# Shaping a helical minibinder against a bacterial amidohydrolase

The starting design was an 82-residue minibinder with four helices, and its position on the target could not be modelled with confidence. That target was N(4)-acetylcytidine amidohydrolase from Vibrio vulnificus. Every structure here was computed, and every verdict on binding was a prediction from a modelled interface, not a measurement.

Target sequence: MTAPTKMTFFSRFEADILAGKKTITIRDESEKDYQPGTTVEVSTLEEGRVFCQLKILSVEPIAFSELNEFHAEQENMTLATLKEVIQEIYPGIEQLYVIQYQRV

Starting binder sequence: SAEREMAIARLGVRAIFRGYDEGRLDGAVEFAAETIRRHVSSRGARKRIVRILRRVLANLYLPGLPREAFKRYIRALREVAQ

The two are predicted to dock like this:
């Protein structure tokens, strides 16, 4: 599978991404193939509207148990809520991926 | 194609948001599931689309979708992706 060249976010994150306040996204194994050093086209999930480009800086595994207040802040949730949501979507998941990026 | 796959995903996304706003989310989730079953044969493509739709449901859960409805919709979508 080749490295993805596109990434989507809910539109509620657009302003924080453009301002440099949201600098990571947390994804599961199906999205672990982004390559550091590459640039991706970023669009809103809701409309498919392209709003920026991001350079991928790192893709690092993180244990579910290692999620902390920084990750929760990046998702605009409490930590308790973030963990609950992740377990409802992916029951029993133990490993996620932190994708760090910067605005191009 | 990736473009067709994303178009199908967006149909489901729009249906779910609209159904939520209009108080008919059950039908919207069913429409999204049926659209995937009818038009997407690849297991990989189904998983990718379903993952997008599960993220939409998680986004609705935070504002006030009841927990049991959220779980029911997550299960229904997971079954489409097998």
């Amino acid at each position: 599978m080749t490295a993805p060249t596109k990434m989507t976010f809910f539109s509620r994150f657009e302003a924080d991404i453009l301002a440099g306040k949201k600098t990571i996204t947390i994804r599961d194994e199906s999205e672990k193939d982004y390559q550091p050093g590459t640039t991706v086209e970023v669009s809103t999930l809701e409309e498919g509207r392209v709003f920026c480009q991001l350079k991928i800086l790192s893709v690092e595994p993180i244990a579910f148990s290692e999620l902390n207040e920084f990750h929760a802040e990046q998702e605009n949730m409490t930590l308790a809520t973030l963990k609950e949501v992740i377990q409802e979507i992916y029951p029993g998941i133990e490993q996620l991926y932190v994708i760090q990026y910067q605005r191009v | 194609s990736a473009e067709r796959e994303m178009a199908i995903a967006r149909l489901g996304v729009r249906a779910i948001f609209r159904g939520y706003d209009e108080g008919r989310l059950d039908g919207a989730v069913e429409f999204a599931a049926e659209t995937i079953r009818r038009h997407v044969s690849s297991r990989g493509a189904r998983k990718r689309i379903v993952r997008i739709l599960r993220r939409v449901l998680a986004n609705l859960y935070l504002p006030g979708l009841p927990r049991e409805a959220f779980k029911r919709y997550i299960r229904a979508l997971r079954e489409v992706a097998q």

Each mutant was built on the best design so far, called the incumbent, and compared with it. Mutations were always in the binder, and target residues are identified as such.

## Helix 3 and its neighbours

Changing Asn59 to Gln, in helix 3, left predicted binding about the same. The mutation kept the amide and lengthened the side chain by a methylene group. Neither version had a reliable placement on the target, and the starting design remained the incumbent.

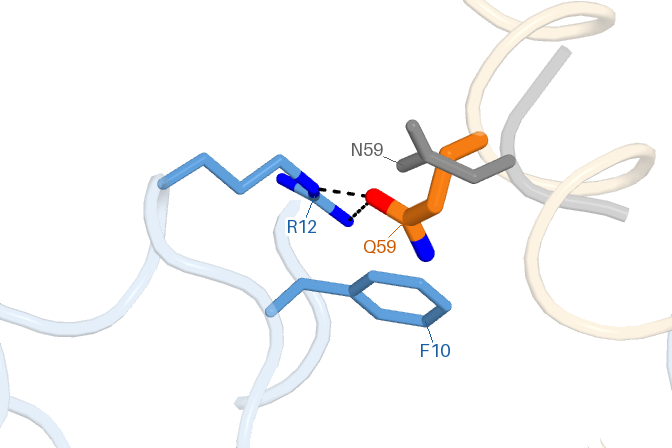
Asn59 to Gln, with the old side chain in gray, the new one in orange, and target Phe10 and Arg12 in blue. The close-ups each come from a single predicted structure, whose polar contacts are dashed; a bond that most other predictions lack is treated as absent in the text.

The mutant combining Arg14 to Asn, in helix 1, with Asn59 to Arg was predicted to bind more weakly. In effect, a positive charge moved from helix 1 to helix 3. There were no trustworthy contacts to explain the loss, and neither mutation could be blamed alone.

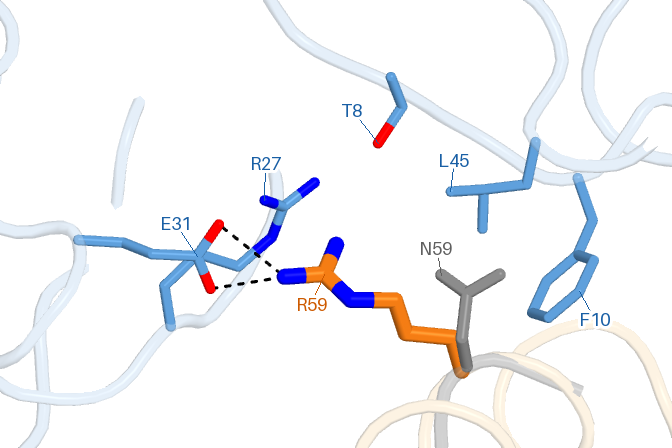
Asn59 to Arg, with the old binder laid onto the new pose, near target Phe10, Arg27 and Glu31.

For Ala58 to Pro, the predicted effect was negative. The binding geometry stayed uncertain, but proline lacks the backbone amide hydrogen that a helix needs, so it may have distorted helix 3.

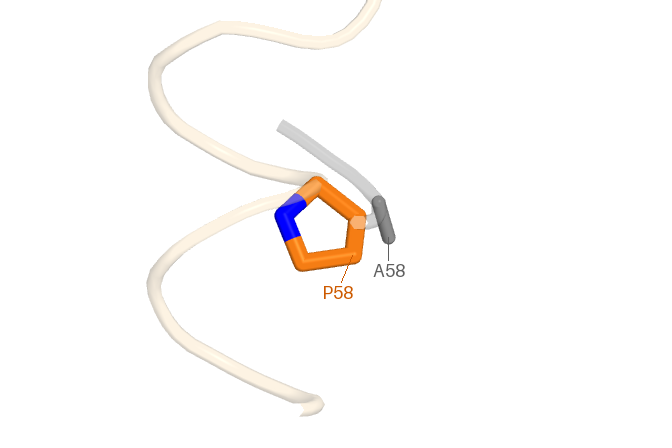
Ala58 to Pro, with the old binder laid onto the new pose and no target residue near enough to draw.

Ile52 to Pro together with Arg67 to Glu was expected to give a weaker binder. A proline within helix 3 and a charge reversal in helix 4 were both plausible causes, and the unsettled model could not distinguish them.

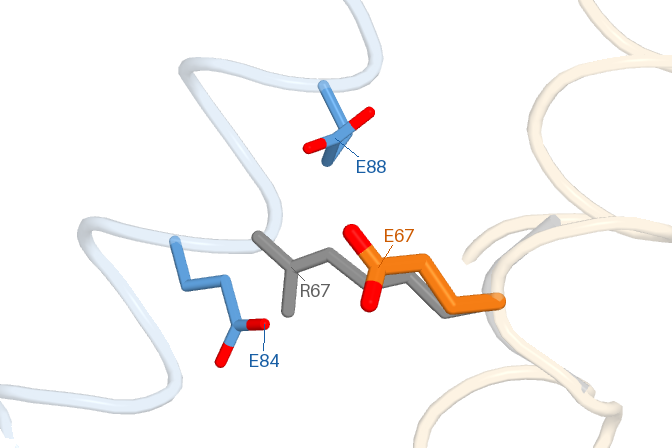
Arg67 to Glu, shown with target Glu84 and Glu88.

Leu62 to Gln, late in helix 3, made little difference to predicted binding. This mutant could be placed on the target, with Gln62 hydrogen bonding to the backbone of target Asn76 and resting against target Met77. A clearer pose did not amount to an improvement, and the mutation was dropped.

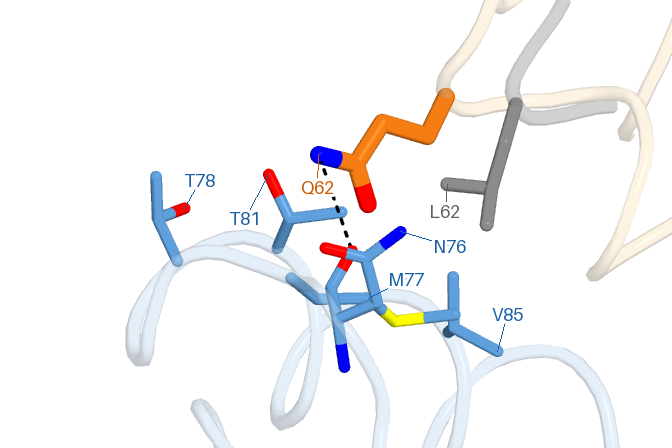
Leu62 to Gln, shown with target Asn76, Met77, Thr81 and Val85.

When Tyr61 was changed to Gln, predicted binding was weaker. Helix 3 lost a broad aromatic surface that could have provided packing, although neither complex was defined well enough to show this. The starting design was still the incumbent.

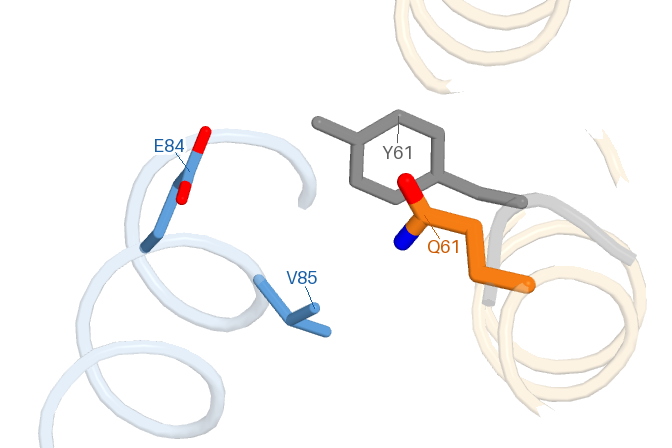
Tyr61 to Gln, shown with target Glu84 and Val85.

## Around target Glu88 and Ile89

The Arg54 to Lys mutant was predicted to bind more tightly and became the incumbent. Where the arginine version had no dependable placement, Lys54 in helix 3 lay against target Ile89 and hydrogen bonded to its backbone. The charge was unchanged, which suggested that the slimmer lysine fitted this spot better than a broad guanidinium group.

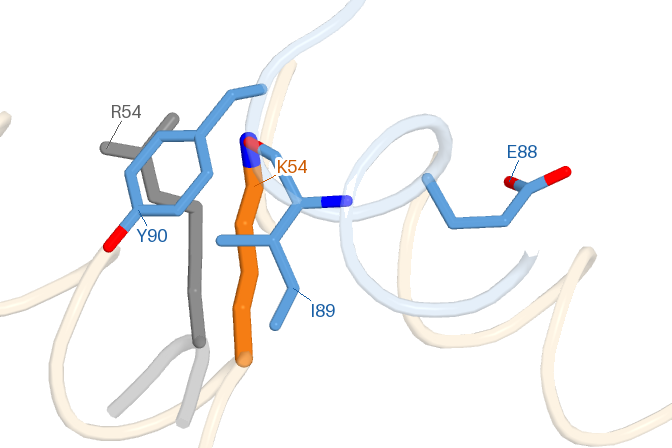
Arg54 to Lys, shown with target Glu88, Ile89 and Tyr90.

Pairing Phe17 to Val with Ile74 to His had a negative predicted effect. In helix 1, Phe17 had covered target Phe10 and Glu46, whereas valine made no lasting contact. In helix 4, Ile74 had only grazed target Glu88, while histidine pressed against it and hydrogen bonded to its backbone.

Helix 3 contacts shifted too. Binder Ala58 and Leu62 gained packing, but binder Lys54, Arg55 and Asn59 lost theirs against target Ile89, Phe10 and Arg12, respectively. Losing the aromatic ring may have outweighed the new hydrogen bond, though the mutations were not tested separately. Neither was kept.

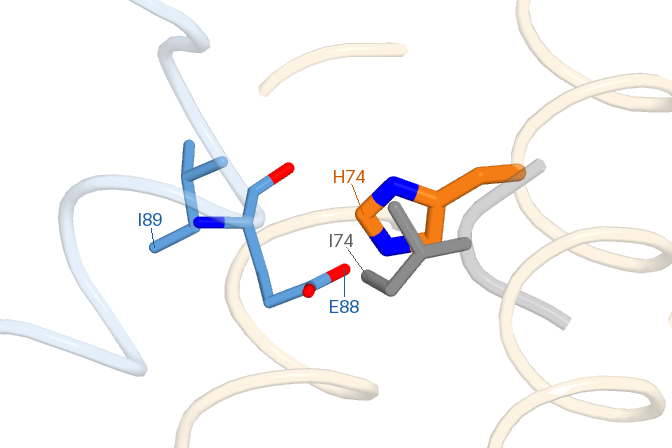
Ile74 to His, shown with target Glu88 and Ile89.

With Lys71 to Arg, in helix 4, predicted binding was essentially unchanged. Arginine preserved the lysine's packing against target Glu88 and added a salt bridge to it, while binder Arg10 lost its packing against target Glu47. Lys71 stayed.

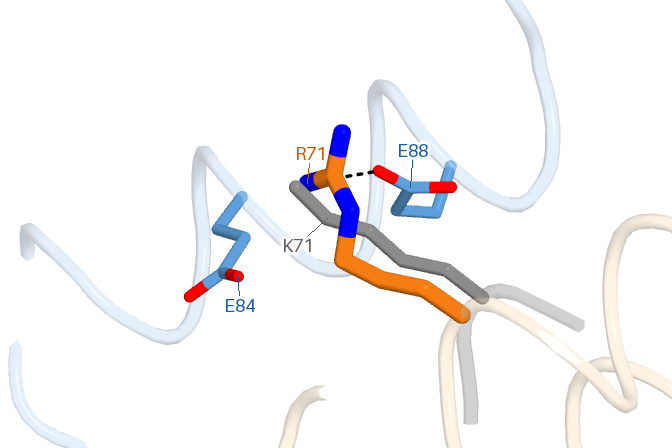
Lys71 to Arg, shown with target Glu84 and Glu88.

## Around target Phe10 and Tyr90

The Val56 to Ala mutant was expected to be a much stronger binder, and it took over as the incumbent. Both side chains touched target Phe10 from helix 3, so the contact changes lay elsewhere. In helix 1, binder Arg10, Val13 and Arg14 gained packing against target Leu45, Phe10 and Glu46, respectively. Binder Arg10 and Tyr61 stopped packing against target Glu47 and Glu84, and binder Asn59 lost a hydrogen bond to target Arg12.

One reading was that the smaller residue let helix 1 settle closer around target Phe10. Alanine also suits a helix better than beta-branched valine does.

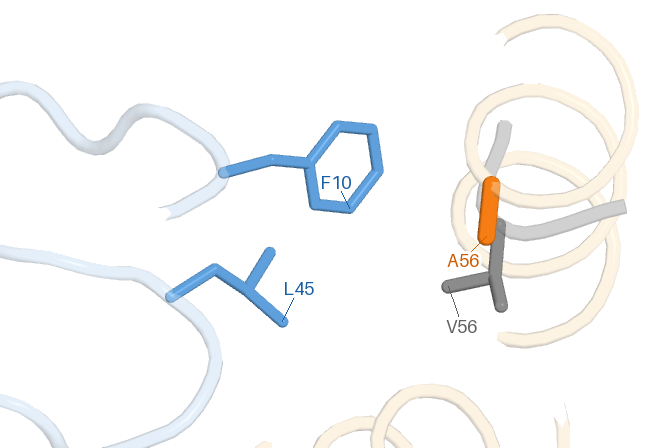
Val56 to Ala, shown with target Phe10 and Leu45.

Arg55 to Lys and Leu62 to Val, made together in helix 3, strengthened predicted binding, and both were carried forward. Arg55 had formed a salt bridge with target Glu31 but also sat near the positive charge of target Arg27. Lysine shed both interactions, kept the packing against target Phe10 and the hydrogen bond to target Tyr90, and reached target Ile89. Position 62 exchanged target Asn76 for target Met77, a more hydrophobic partner.

Binder Tyr61 regained target Glu84, while helix 1 gave up some packing against target Leu45 and Glu46. Less repulsion or better nonpolar contact could have explained the gain, but neither mutation could take sole credit.

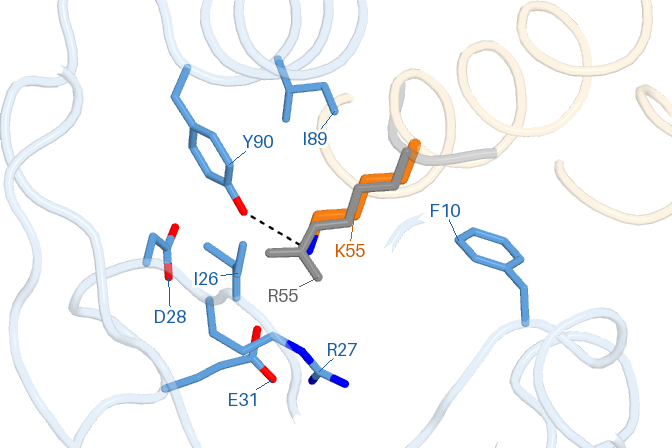
Arg55 to Lys, shown with target Phe10, Arg27, Glu31, Ile89 and Tyr90.

For Arg51 to Ile, also in helix 3, the predicted effect was positive, making this mutant the incumbent. Isoleucine gave up a salt bridge with target Asp28 but still leaned on target Tyr90, and binder Arg14 recovered its packing against target Glu46. A compact hydrocarbon probably suited the tyrosine ring better. Salt bridges can be worth little once the cost of stripping water from both charges is paid.

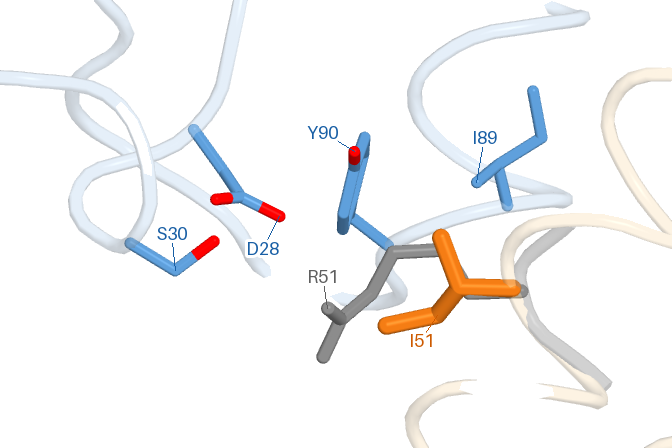
Arg51 to Ile, shown with target Asp28, Ser30, Ile89 and Tyr90.

## Across the binding face and beyond it

Ala58 to Ile was predicted to bind about as tightly as the incumbent and was not adopted. The larger side chain kept alanine's contact with target Val85 and extended to target Ile89. However, binder Lys54 lost its hydrogen bond to the backbone of that isoleucine, and binder Val13 and Arg14 lost packing against target Phe10 and Glu46. The changes appeared to cancel.

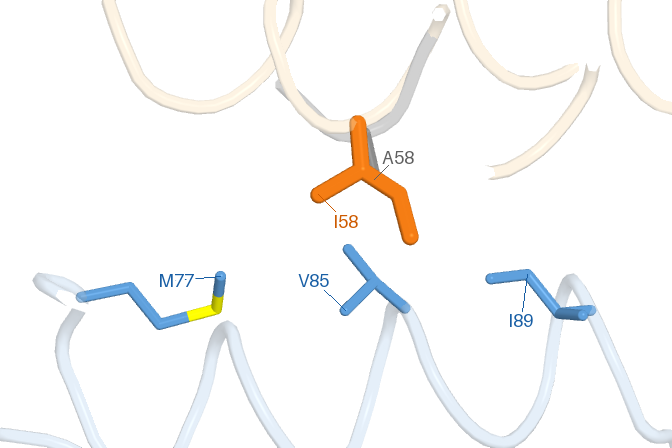
Ala58 to Ile, shown with target Met77, Val85 and Ile89.

Met6 to Tyr, in helix 1, had a neutral predicted effect. Either side chain lay against target Leu45, and the ring found no additional partner, so methionine remained.

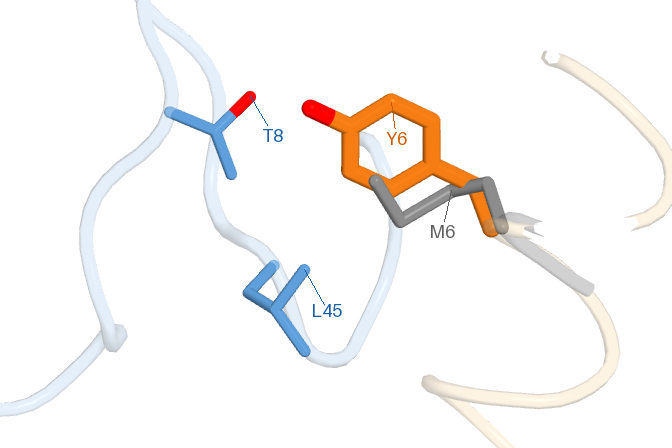
Met6 to Tyr, shown with target Thr8 and Leu45.

After Arg38 to Glu, in helix 2, predicted binding hardly moved. Neither residue engaged the target consistently, which probably explained why even a charge reversal was tolerated. The incumbent stood.

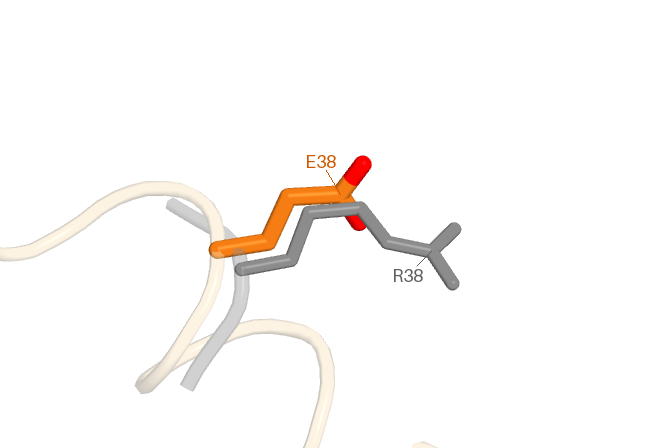
Arg38 to Glu, with no target residue near enough to draw.

## The target-facing side of helix 3

Combining Ile51 to Val with Asn59 to Thr left predicted binding about level, and neither was retained. Valine maintained the contact with target Tyr90. Threonine, like asparagine, touched target Phe10 and Arg12, adding a hydrogen bond to the latter and packing against target Phe13. Binder Ile52 reached target Phe10, and binder Lys54 bonded to the backbone of target Glu88, while binder Lys71 lost its packing there. The added contacts brought no evident advantage.

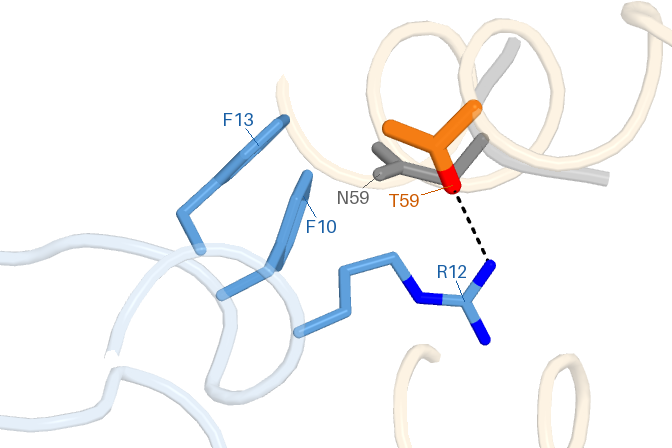
Asn59 to Thr, shown with target Phe10, Arg12 and Phe13.

The mutant carrying Ile51 to Lys and Ala56 to Lys was predicted to bind far more weakly. Both positions kept their aromatic partners, and new salt bridges joined binder Lys51, Lys55 and Lys56 to target Asp28, Glu31 and Glu46, respectively. Lys51 also hydrogen bonded to target Ser30. Yet binder Phe17 lost its packing against target Phe10.

Long, charged side chains may have crowded a patch better served by nonpolar contact. That agreed with the earlier single mutations at both positions, although their shares of this loss were unknown.

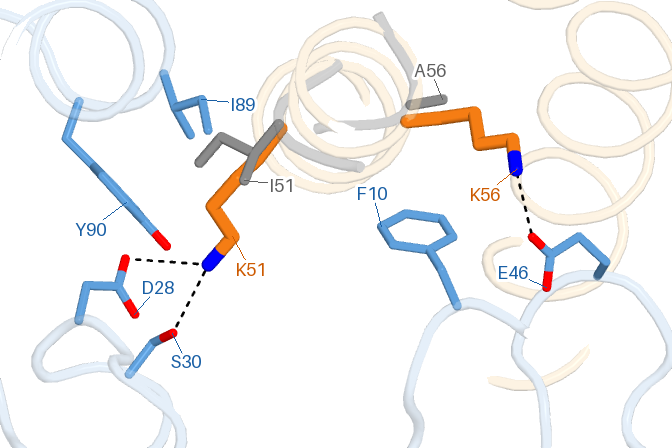
Ile51 to Lys and Ala56 to Lys, shown with target Phe10, Asp28, Ser30, Glu46 and Tyr90.

## The acidic flanks of the site

With Pro63 to Glu and Arg78 to Glu, predicted binding was stronger, and both entered the incumbent. Position 63, in helix 3, had no persistent target contact before or after. In helix 4, Arg78 had made a salt bridge and a backbone hydrogen bond with target Glu88, whereas glutamate only brushed target Glu88 and Pro91. Binder Lys54 gained a hydrogen bond to the backbone of target Glu88.

These contacts did not readily explain the gain. Removing proline may have helped helix 3, but no mutant isolated that change.

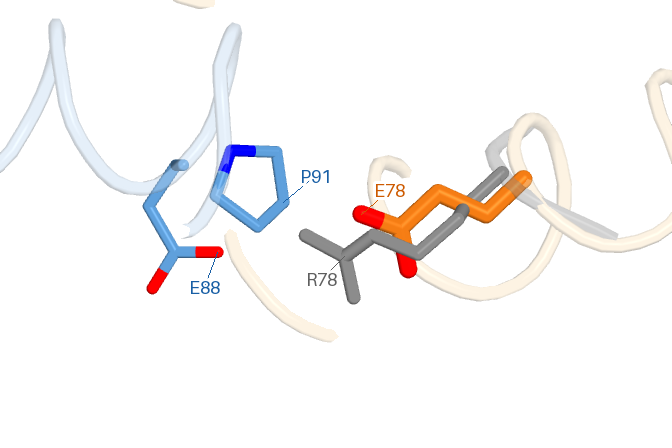
Arg78 to Glu, shown with target Glu88 and Pro91.

Arg14 to Lys produced no appreciable change in predicted binding. Lysine preserved the salt bridge from helix 1 to target Glu47 but lost the packing against target Glu46, and binder Arg10 no longer rested on target Glu47. Keeping the charge seemed sufficient, and the incumbent retained its arginine.

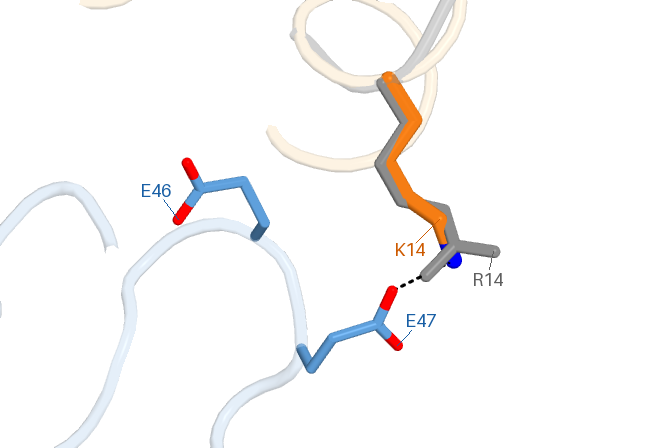
Arg14 to Lys, shown with target Glu46 and Glu47.

## The interface as a whole

The best design carried Arg51 to Ile, Arg54 to Lys, Arg55 to Lys, Val56 to Ala, Leu62 to Val, Pro63 to Glu and Arg78 to Glu. It had a confidently modelled interface and was expected to be a far stronger binder than the start.

Final binder sequence: SAEREMAIARLGVRAIFRGYDEGRLDGAVEFAAETIRRHVSSRGARKRIVIILKKALANLYVEGLPREAFKRYIRALEEVAQ

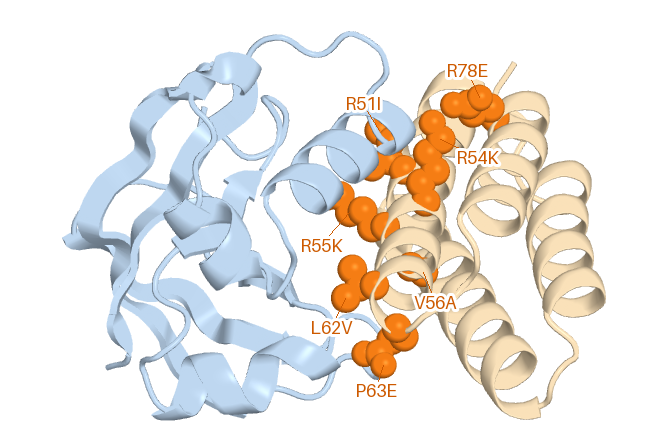
The whole final complex, with the target in pale blue, the binder in pale orange, and side chains that differ from the start as orange spheres.

The predictions favored a close fit around target Phe10, Ile89 and Tyr90. On the binder, this meant a small alanine at 56, a branched hydrophobic residue at 51, and lysines at 54 and 55 that combined packing with hydrogen bonds. Binder Val13, the aromatic Phe17 and a small polar residue at 59 also surrounded target Phe10. Binder Ala58, Tyr61 and Val62 extended the packing over target Met77, Thr81, Glu84 and Val85.

At the flanks, the favored design met acidic residues with positive ones: binder Arg10 and Arg14 faced target Glu46 and Glu47, while binder Arg67, Lys71 and Arg75 paired with target Glu84 or Glu88.

The predictions argued against extra bulk at binder position 56, positive charge at 51 and loss of the ring at 61, and less directly against losing the ring at 17. They also disfavored new prolines in helix 3 and salt bridges gained at the expense of packing around target Phe10.